# Mutating a nanobody against a DRTGG domain-containing protein

The target is a DRTGG domain-containing protein from a Clostridiaceae bacterium.

Target sequence: MAYQINHPLKVEEVISALSLNLITDIYDNREVSTGYCCDMLSWVISKLEATACWFTILNSLNVIAVATLSDCPMVVITECEGQIDPNVIVKAKEERVVICSTPMNSFMAACALHNLFNSSSED

Starting nanobody, numbered sequentially along the chain: QVQLVESGGGLVQAGGSLRLSCAVSGRTDGILVFGWFRQAPGKEREFVAGIKSKSDSTYVADSAKGRFTISRDNAKNSVYLQMDSLKPEDTALYYCAAIFPRVDAYGYSEGDYDYWGQGTQVTVSS

Predicted complex (target, then binder):
């Protein structure tokens, strides 16, 4: 069953509304129309859509490679207060992958994004 | 079990245009990136352009920026390289290539690509 939303969001809007810590730049401020929660990279690279905000507790270089090849608009590292290996940050910037962090767990972050997708433009 | 077959190469005058095609067949679900590479005589094979299958977002080597455009047509299972403003230094054997799912590749080096075509020759006369 396809995931239904009222309207897509820009990366910048997701960051602001969820109070995410931006680690990189926003770059092209791409559209986000779904979310994905998964920490098993082999599943992620198979299933992650190019319009998905990817929530994960992983913070390794492989996250950057998977996000790059899947061309997802943003990665949110959950249960993370911003301490990320400098080498991962450097690679994310080189590949223009948007990385954010949040202390929320993936469930709470995904629920917040879901509520944002379903808000009306009159809110 | 992916097959890639290039076509559209030939002889063209400098300043001219040529469109290369790559017919894609076999087990194509899961391919993440299609790319074009080229190899001039006596040189290493080099990246030219790539297209990400999930988004159709493209990226192009500096030597080809503004001149070459990669695209695809999913209905025809084909990937294209439109080459404009051709120069004699563009003379090379052009290869179509594809990345199957992996967690350690970025799509810029030939080592990232799992499947390769046989190549099509492009010759640009001065």

All structures and effects on binding described here are computed rather than measured.

## Step 1: Y106R/Y108T

The starting nanobody is our first reference. Its CDR3 residue Tyr106 rests against target Ile64, Ala65, Thr68, Lys91 and Glu95, while Tyr108 hydrogen-bonds to Glu95. For this binder, Y106R/Y108T is predicted to hinder binding severely. No reliable pose emerges, and the reference stays. Arginine may be a poor substitute for a flat ring, and threonine may be too short to reach Glu95.

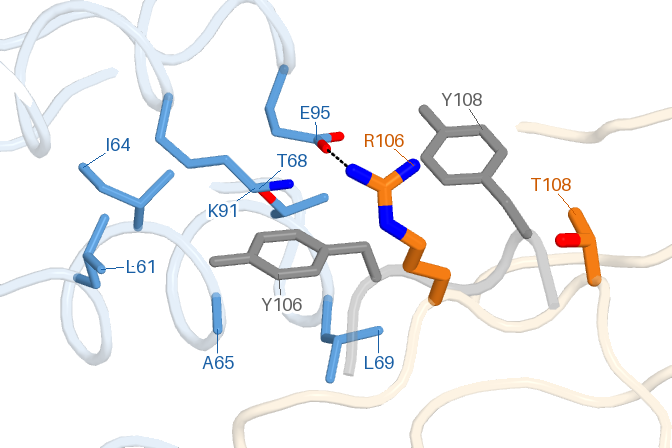
Y106R/Y108T near target Ile64, Ala65, Thr68, Lys91 and Glu95, with old side chains gray, new ones orange and target residues blue. Dashes in these pictures mark polar contacts in a single prediction; the text goes by what most predictions agree on, which may be fewer bonds.

## Step 2: L32I/Y106R

Binder Leu32, in CDR1, lies against target Ile45 and Leu69; Tyr106 covers the patch around Ala65. In simulations, the L32I/Y106R variant binds far less favorably than the reference and is dropped. Its placement is uncertain. Arg106 is common to both steps so far, suggesting that this partly nonpolar patch resists a charged side chain.

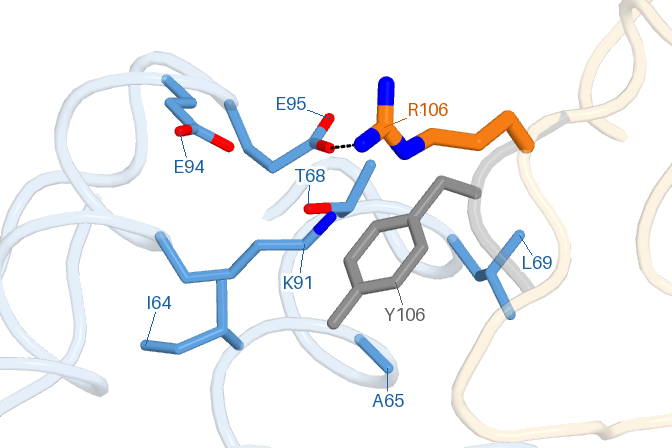
Y106R beside target Ile64, Ala65, Thr68, Lys91 and Glu95.

## Step 3: L32I/S55T

Leu32 again changes, now alongside CDR2 Ser55, which touches and hydrogen-bonds to target Asp71. Predicted affinity for L32I/S55T is compromised, so the reference stands. The complex cannot be modelled confidently. Both mutations look conservative, but each adds a branch next to the backbone, which could disturb a close fit.

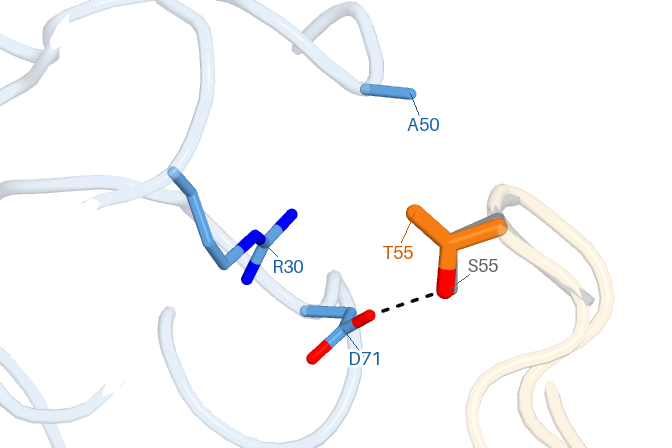
S55T with target Arg30, Ala50 and Asp71.

## Step 4: S57Y/Y106D

CDR2 Ser57 only grazes target Asp71, whereas Tyr106 spans the surface from Ile64 to Glu95. From the modelling, it seems that S57Y/Y106D binds much less strongly than the reference, and it is set aside. There is no dependable pose to inspect. Aspartate would remove the ring and put negative charge near Glu95, though the bulk of Tyr57 could also contribute.

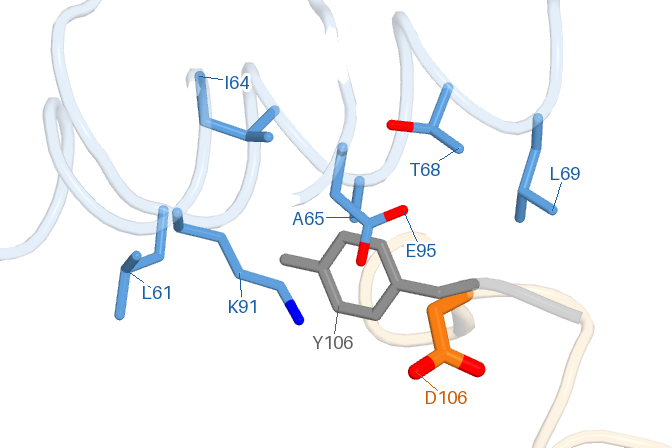
Y106D among target Ile64, Ala65, Thr68, Lys91 and Glu95.

## Step 5: L32V/I99M

Both binder residues face target Leu69: Leu32 packs against it and Ile45, while CDR3 Ile99 just brushes it. My read on the L32V/I99M prediction is a probable loss in affinity, leaving the reference in place. The binding geometry is unresolved. Valine may lack leucine's reach, but its effect cannot be separated from methionine's.

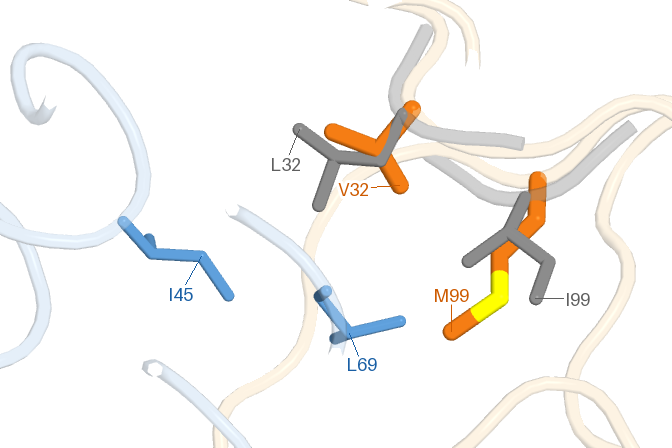
L32V/I99M next to target Ile45 and Leu69.

## Step 6: V103I/Y106F

CDR3 Val103 contacts target Leu41 and Val66, and Tyr106 lies over Ala65 and its neighbors. For this binder, V103I/Y106F is predicted to help binding, and it becomes the reference. Both new residues keep their predecessors' partners, so the contacts alone do not explain the gain. Isoleucine may fill its hydrophobic site better, or phenylalanine may spare the cost of burying a hydroxyl.

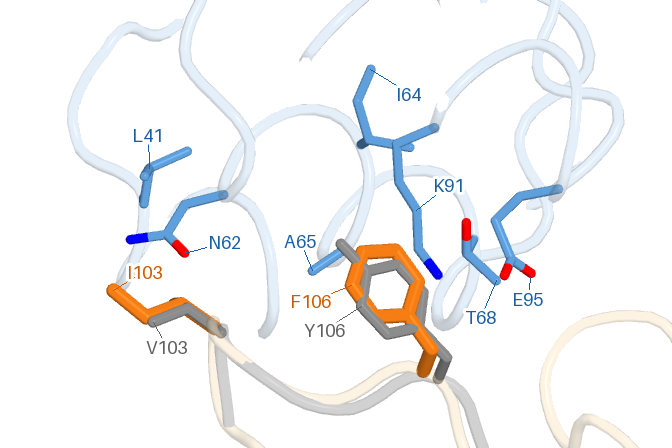
V103I/Y106F against target Leu41, Ile64, Ala65, Thr68, Lys91 and Glu95.

## Step 7: P101D/F106I

CDR3 Pro101 lightly touches target Ile45, while Phe106 covers Ile64, Ala65, Thr68, Lys91 and Glu95. In simulations, P101D/F106I binds far less favorably than the reference and is discarded. No convincing pose is found. Isoleucine is hydrophobic but lacks a ring's broad face, and Asp101 both removes proline's rigidity and brings charge toward a nonpolar residue; either could matter.

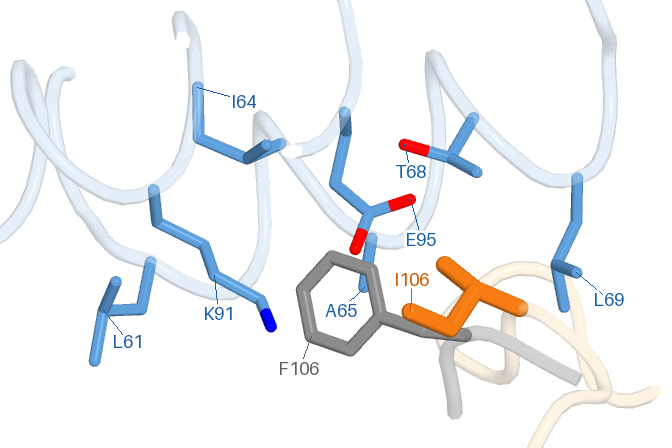
F106I laid onto the earlier design's pose, with target Ile64, Ala65, Thr68, Lys91 and Glu95.

## Step 8: F34Y/Y108H

CDR1 Phe34 has no consistent contact with the target; Tyr108 hydrogen-bonds to target Glu95. Predicted affinity for F34Y/Y108H is improved, and both mutations enter the reference. His108 keeps the hydrogen bond and also packs against Glu95, perhaps because its smaller ring sits more snugly. Tyr34 makes no lasting contact either, although it could help indirectly by supporting the loops.

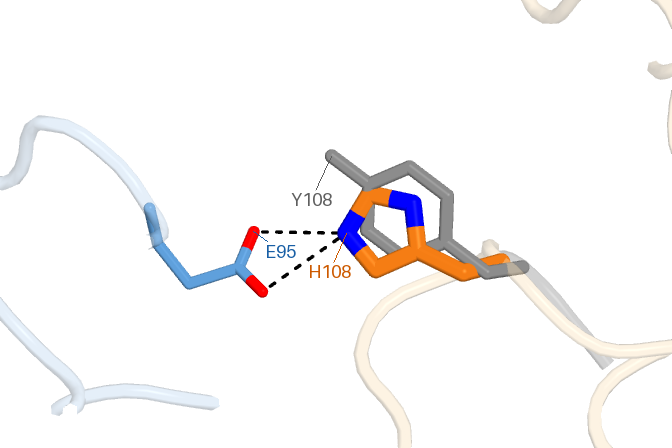
Y108H beside target Glu95.

## Step 9: S55N/I103L

Binder Ser55 hydrogen-bonds to target Asp71, and Ile103 in the current reference touches Leu41, Ile45 and Val66. The S55N/I103L variant seems, by prediction, to bind less strongly, so the reference is kept. Asn55 retains a bond to Asp71 and reaches Ala50, while binder Ser57 gains a bond to Asp71. Leu103 gives up Val66 but bonds through its backbone to target Asn62. These exchanges offer no clear reason for the decline.

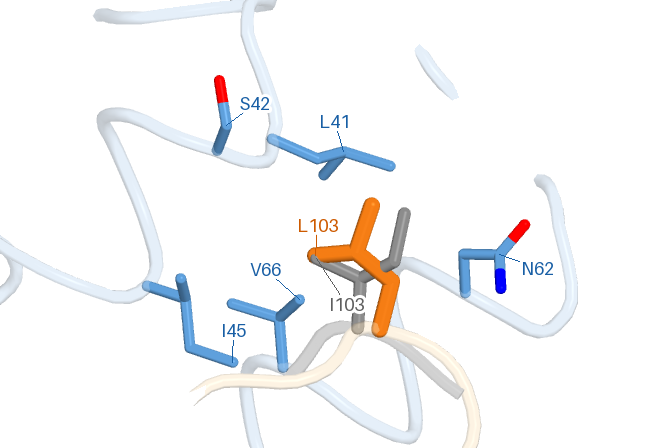
I103L among target Leu41, Ile45, Asn62 and Val66.

## Step 10: I103V/S109K

Ile103 sits on target Leu41, Ile45 and Val66, while CDR3 Ser109 makes no persistent contact. I read the prediction for I103V/S109K as probably no real difference in affinity, and the reference is unchanged. Val103 loses Ile45 but keeps the other two partners, and Lys109 does not engage the target. This hints that Phe106 mattered more than Ile103 in step 6, although the other mutations prevent a clean comparison.

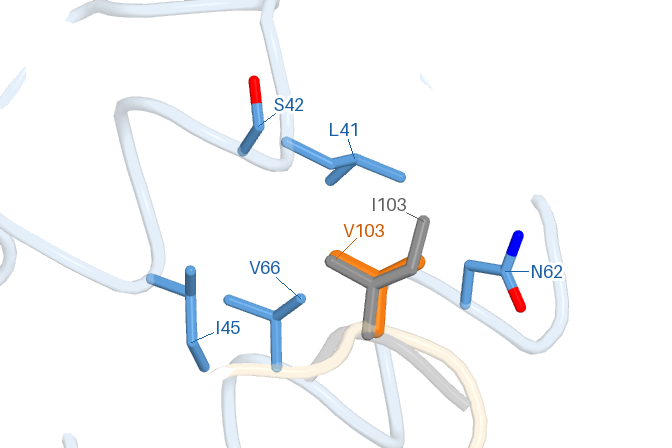
I103V near target Leu41, Ile45 and Val66.

## Step 11: L32F/D104S

Leu32 packs against target Ile45 and Leu69, and CDR3 Asp104 skims Asn62 and Ala65. For this binder, L32F/D104S is expected to hinder binding greatly, and it is not kept. The model gives no trustworthy arrangement. Phenylalanine may be too bulky here, or Asp104 may help shape its loop. Isoleucine, valine and phenylalanine at position 32 have all accompanied predicted losses, though never as single mutations.

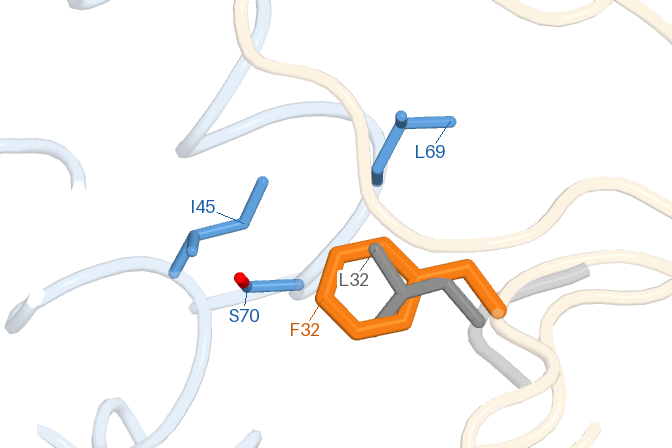
L32F with target Ile45, Leu69 and Ser70.

## Step 12: I99Y/H108F

In the reference, Ile99 now packs against target Leu69, and His108 touches and hydrogen-bonds to Glu95. Simulations have I99Y/H108F binding far less favorably, so we keep the reference. The pose is uncertain, but the chemistry suggests two problems: phenylalanine's side chain cannot donate a hydrogen bond to Glu95, and tyrosine may crowd Leu69.

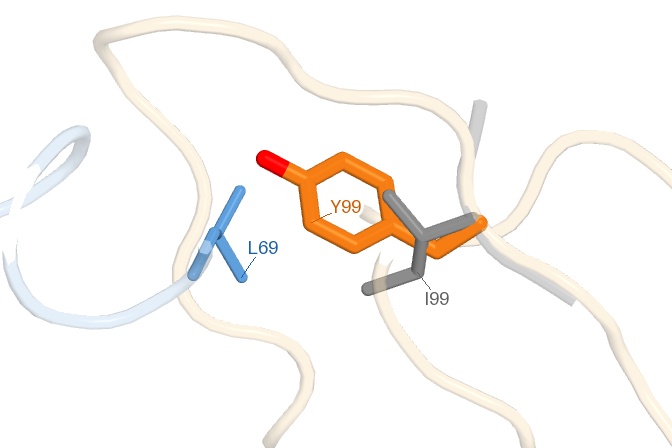
I99Y laid onto the earlier design's pose, beside target Leu69.

## Step 13: S55Y/F106W

Ser55 bonds to target Asp71, while Phe106 occupies the patch that includes Thr68. Predicted affinity for S55Y/F106W is badly compromised, and the variant is dropped. Trp106 reaches Leu61 but loses Thr68; Tyr55 lies against Arg30 and Asp71 without the hydrogen bond.

Elsewhere in the binder, Ile103 reaches target Ser42 and Ser57 gains bonds to Asp71. However, Lys52 loses its salt bridge to Asp71, and Lys54 loses its bonds to Ser70 and the Ile45 backbone. The larger rings may be shifting the fit of the whole interface.

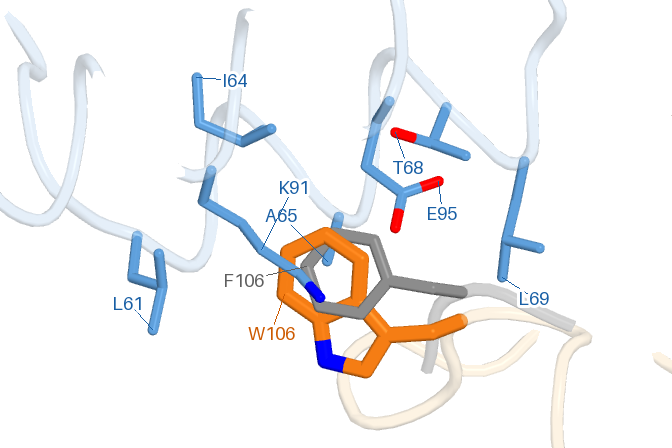
F106W among target Leu61, Ile64, Ala65, Thr68, Lys91 and Glu95.

## Step 14: K54N/H108K

CDR2 Lys54 hydrogen-bonds to target Ser70 and the backbones of Ile45 and Leu48, while His108 engages Glu95. In the models, K54N/H108K appears to bind much less strongly, and the reference stays. Asn54 manages only a bond to the Ser70 backbone, and Lys108 forms a salt bridge with Glu95 without histidine's packing. That charge pair probably cannot repay the loss of Lys54's long reach to the backbone carbonyls and of the ring at position 108.

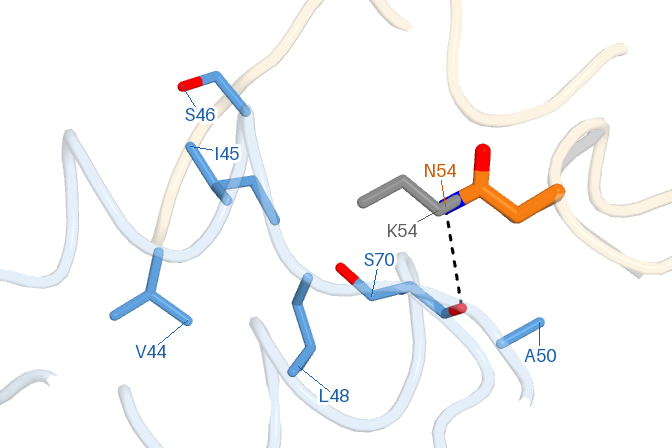
K54N near target Ile45, Leu48 and Ser70.

## Step 15: K52S/R102Y

CDR2 Lys52 packs against target Thr68 and Asp71, bonding to the backbone of the first and forming a salt bridge with the second. CDR3 Arg102 only brushes Ile45 and Leu69. My reading of the K52S/R102Y prediction is a probable large loss in affinity, so it goes no further. No pose is well supported. Short, neutral serine is unlikely to link both of lysine's partners, though Tyr102 may share the blame.

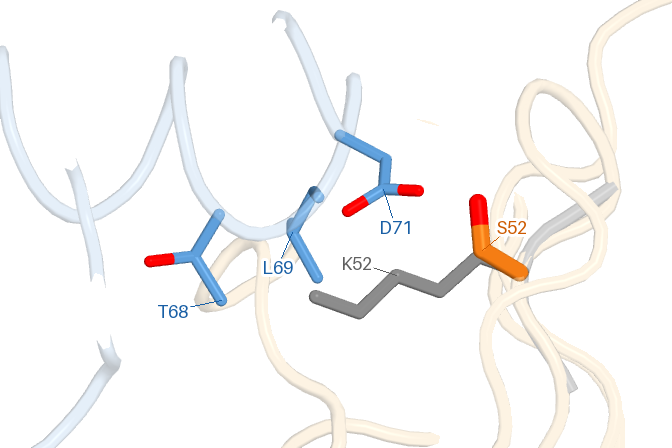
K52S laid onto the earlier design's pose, with target Thr68, Leu69 and Asp71.

## Step 16: S55H/I103L

Ser55 touches and bonds to target Asp71; Ile103 contacts Leu41, Ile45 and Val66. For this binder, S55H/I103L is predicted to help binding, and it becomes the reference. His55 lies against Arg30 and Asp71, and both it and binder Ser57 make backbone hydrogen bonds with Asp71, with Ser57 adding a further bond. Leu103 again trades Val66 for a backbone bond to Asn62.

This variant differs from step 9 only at position 55, so histidine is favored over asparagine here, perhaps because its ring fits against Arg30. Lys52 and Lys54 lose the same bonds as in step 13, so those losses alone are unlikely to explain that earlier decline.

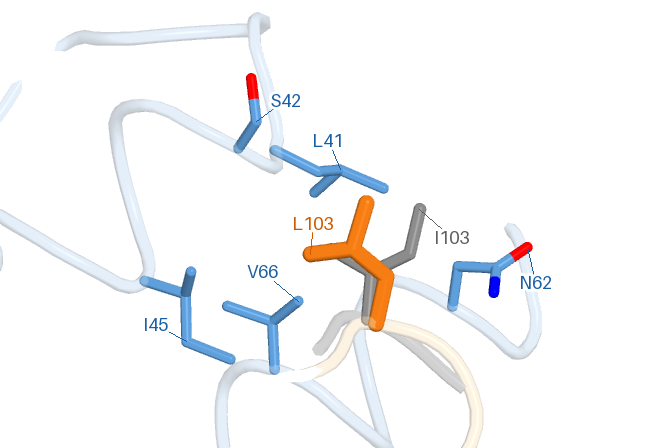
I103L with target Leu41, Ile45, Asn62 and Val66.

## Step 17: D56H/A105I

CDR2 Asp56 makes glancing contact with target Asp71, as does CDR3 Ala105 with Ala65 and Leu69. In simulations, D56H/A105I binds far less favorably than the reference and is rejected. Without a reliable pose the cause is unclear. Isoleucine may not fit where alanine does, or Asp56 may support the CDR2 turn.

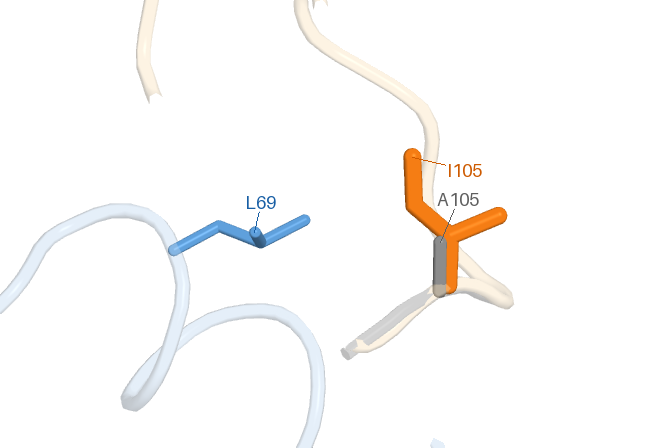
A105I beside target Leu69.

## Step 18: V33K/S57A

CDR1 Val33 grazes target Leu69, and Ser57 now has both backbone and side-chain hydrogen bonding with Asp71. Predicted affinity for V33K/S57A is severely compromised, so the reference holds. The variant cannot be placed with confidence. Alanine removes Ser57's hydroxyl and lysine brings charge near hydrophobic Leu69; either could be costly.

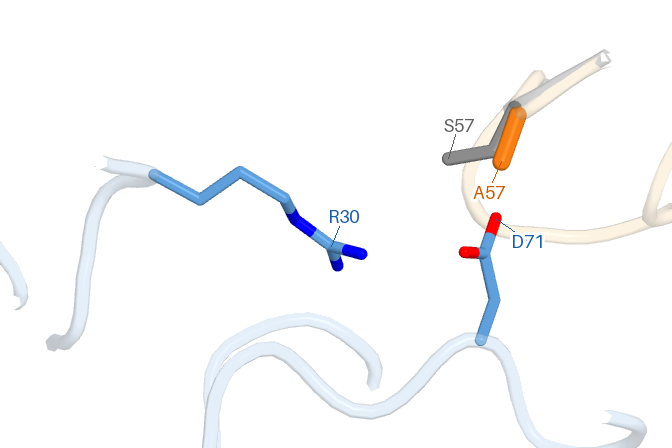
S57A laid onto the earlier design's pose, with target Arg30 and Asp71.

## The final design

The best design is the step 16 variant, carrying F34Y/S55H/V103L/Y106F/Y108H relative to the start. It is predicted to bind far better than the starting nanobody, with a confidently modelled interface.

Final sequence: QVQLVESGGGLVQAGGSLRLSCAVSGRTDGILVYGWFRQAPGKEREFVAGIKSKHDSTYVADSAKGRFTISRDNAKNSVYLQMDSLKPEDTALYYCAAIFPRLDAFGHSEGDYDYWGQGTQVTVSS

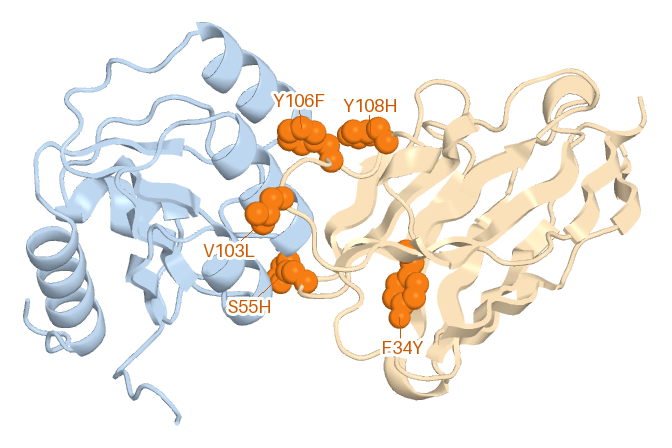
The whole final complex, with the target pale blue, the binder pale orange and side chains that differ from the start as orange spheres.

## What this target wants from a binder

The predictions favor well-fitted nonpolar side chains over the target's helical surface. Binder Leu32, Ile99 and Pro101 together cover target Ile45 and Leu69. Position 103 suits an aliphatic residue against Leu41, with valine, isoleucine and leucine all accommodated. Position 106 favors a six-membered aromatic ring across Ile64, Ala65, Thr68, Lys91 and Glu95, with phenylalanine in the best design.

At the polar edges, the models favor hydrogen bonding combined with packing. Binder His108 provides both at target Glu95. His55 lies against target Arg30 and joins Ser57 in bonding to Asp71, while the long side chains of Lys52 and Lys54 suit the backbones of target Thr68 and Leu48, respectively.

Because every step changes two residues, most individual preferences remain inferences. With that caution, the predictions argue against charged, aliphatic or oversized residues at binder position 106, replacing Leu32, shortening either CDR2 lysine, removing the hydrogen-bond donor at 57 or 108, and adding bulk or charge at positions close to target Leu69.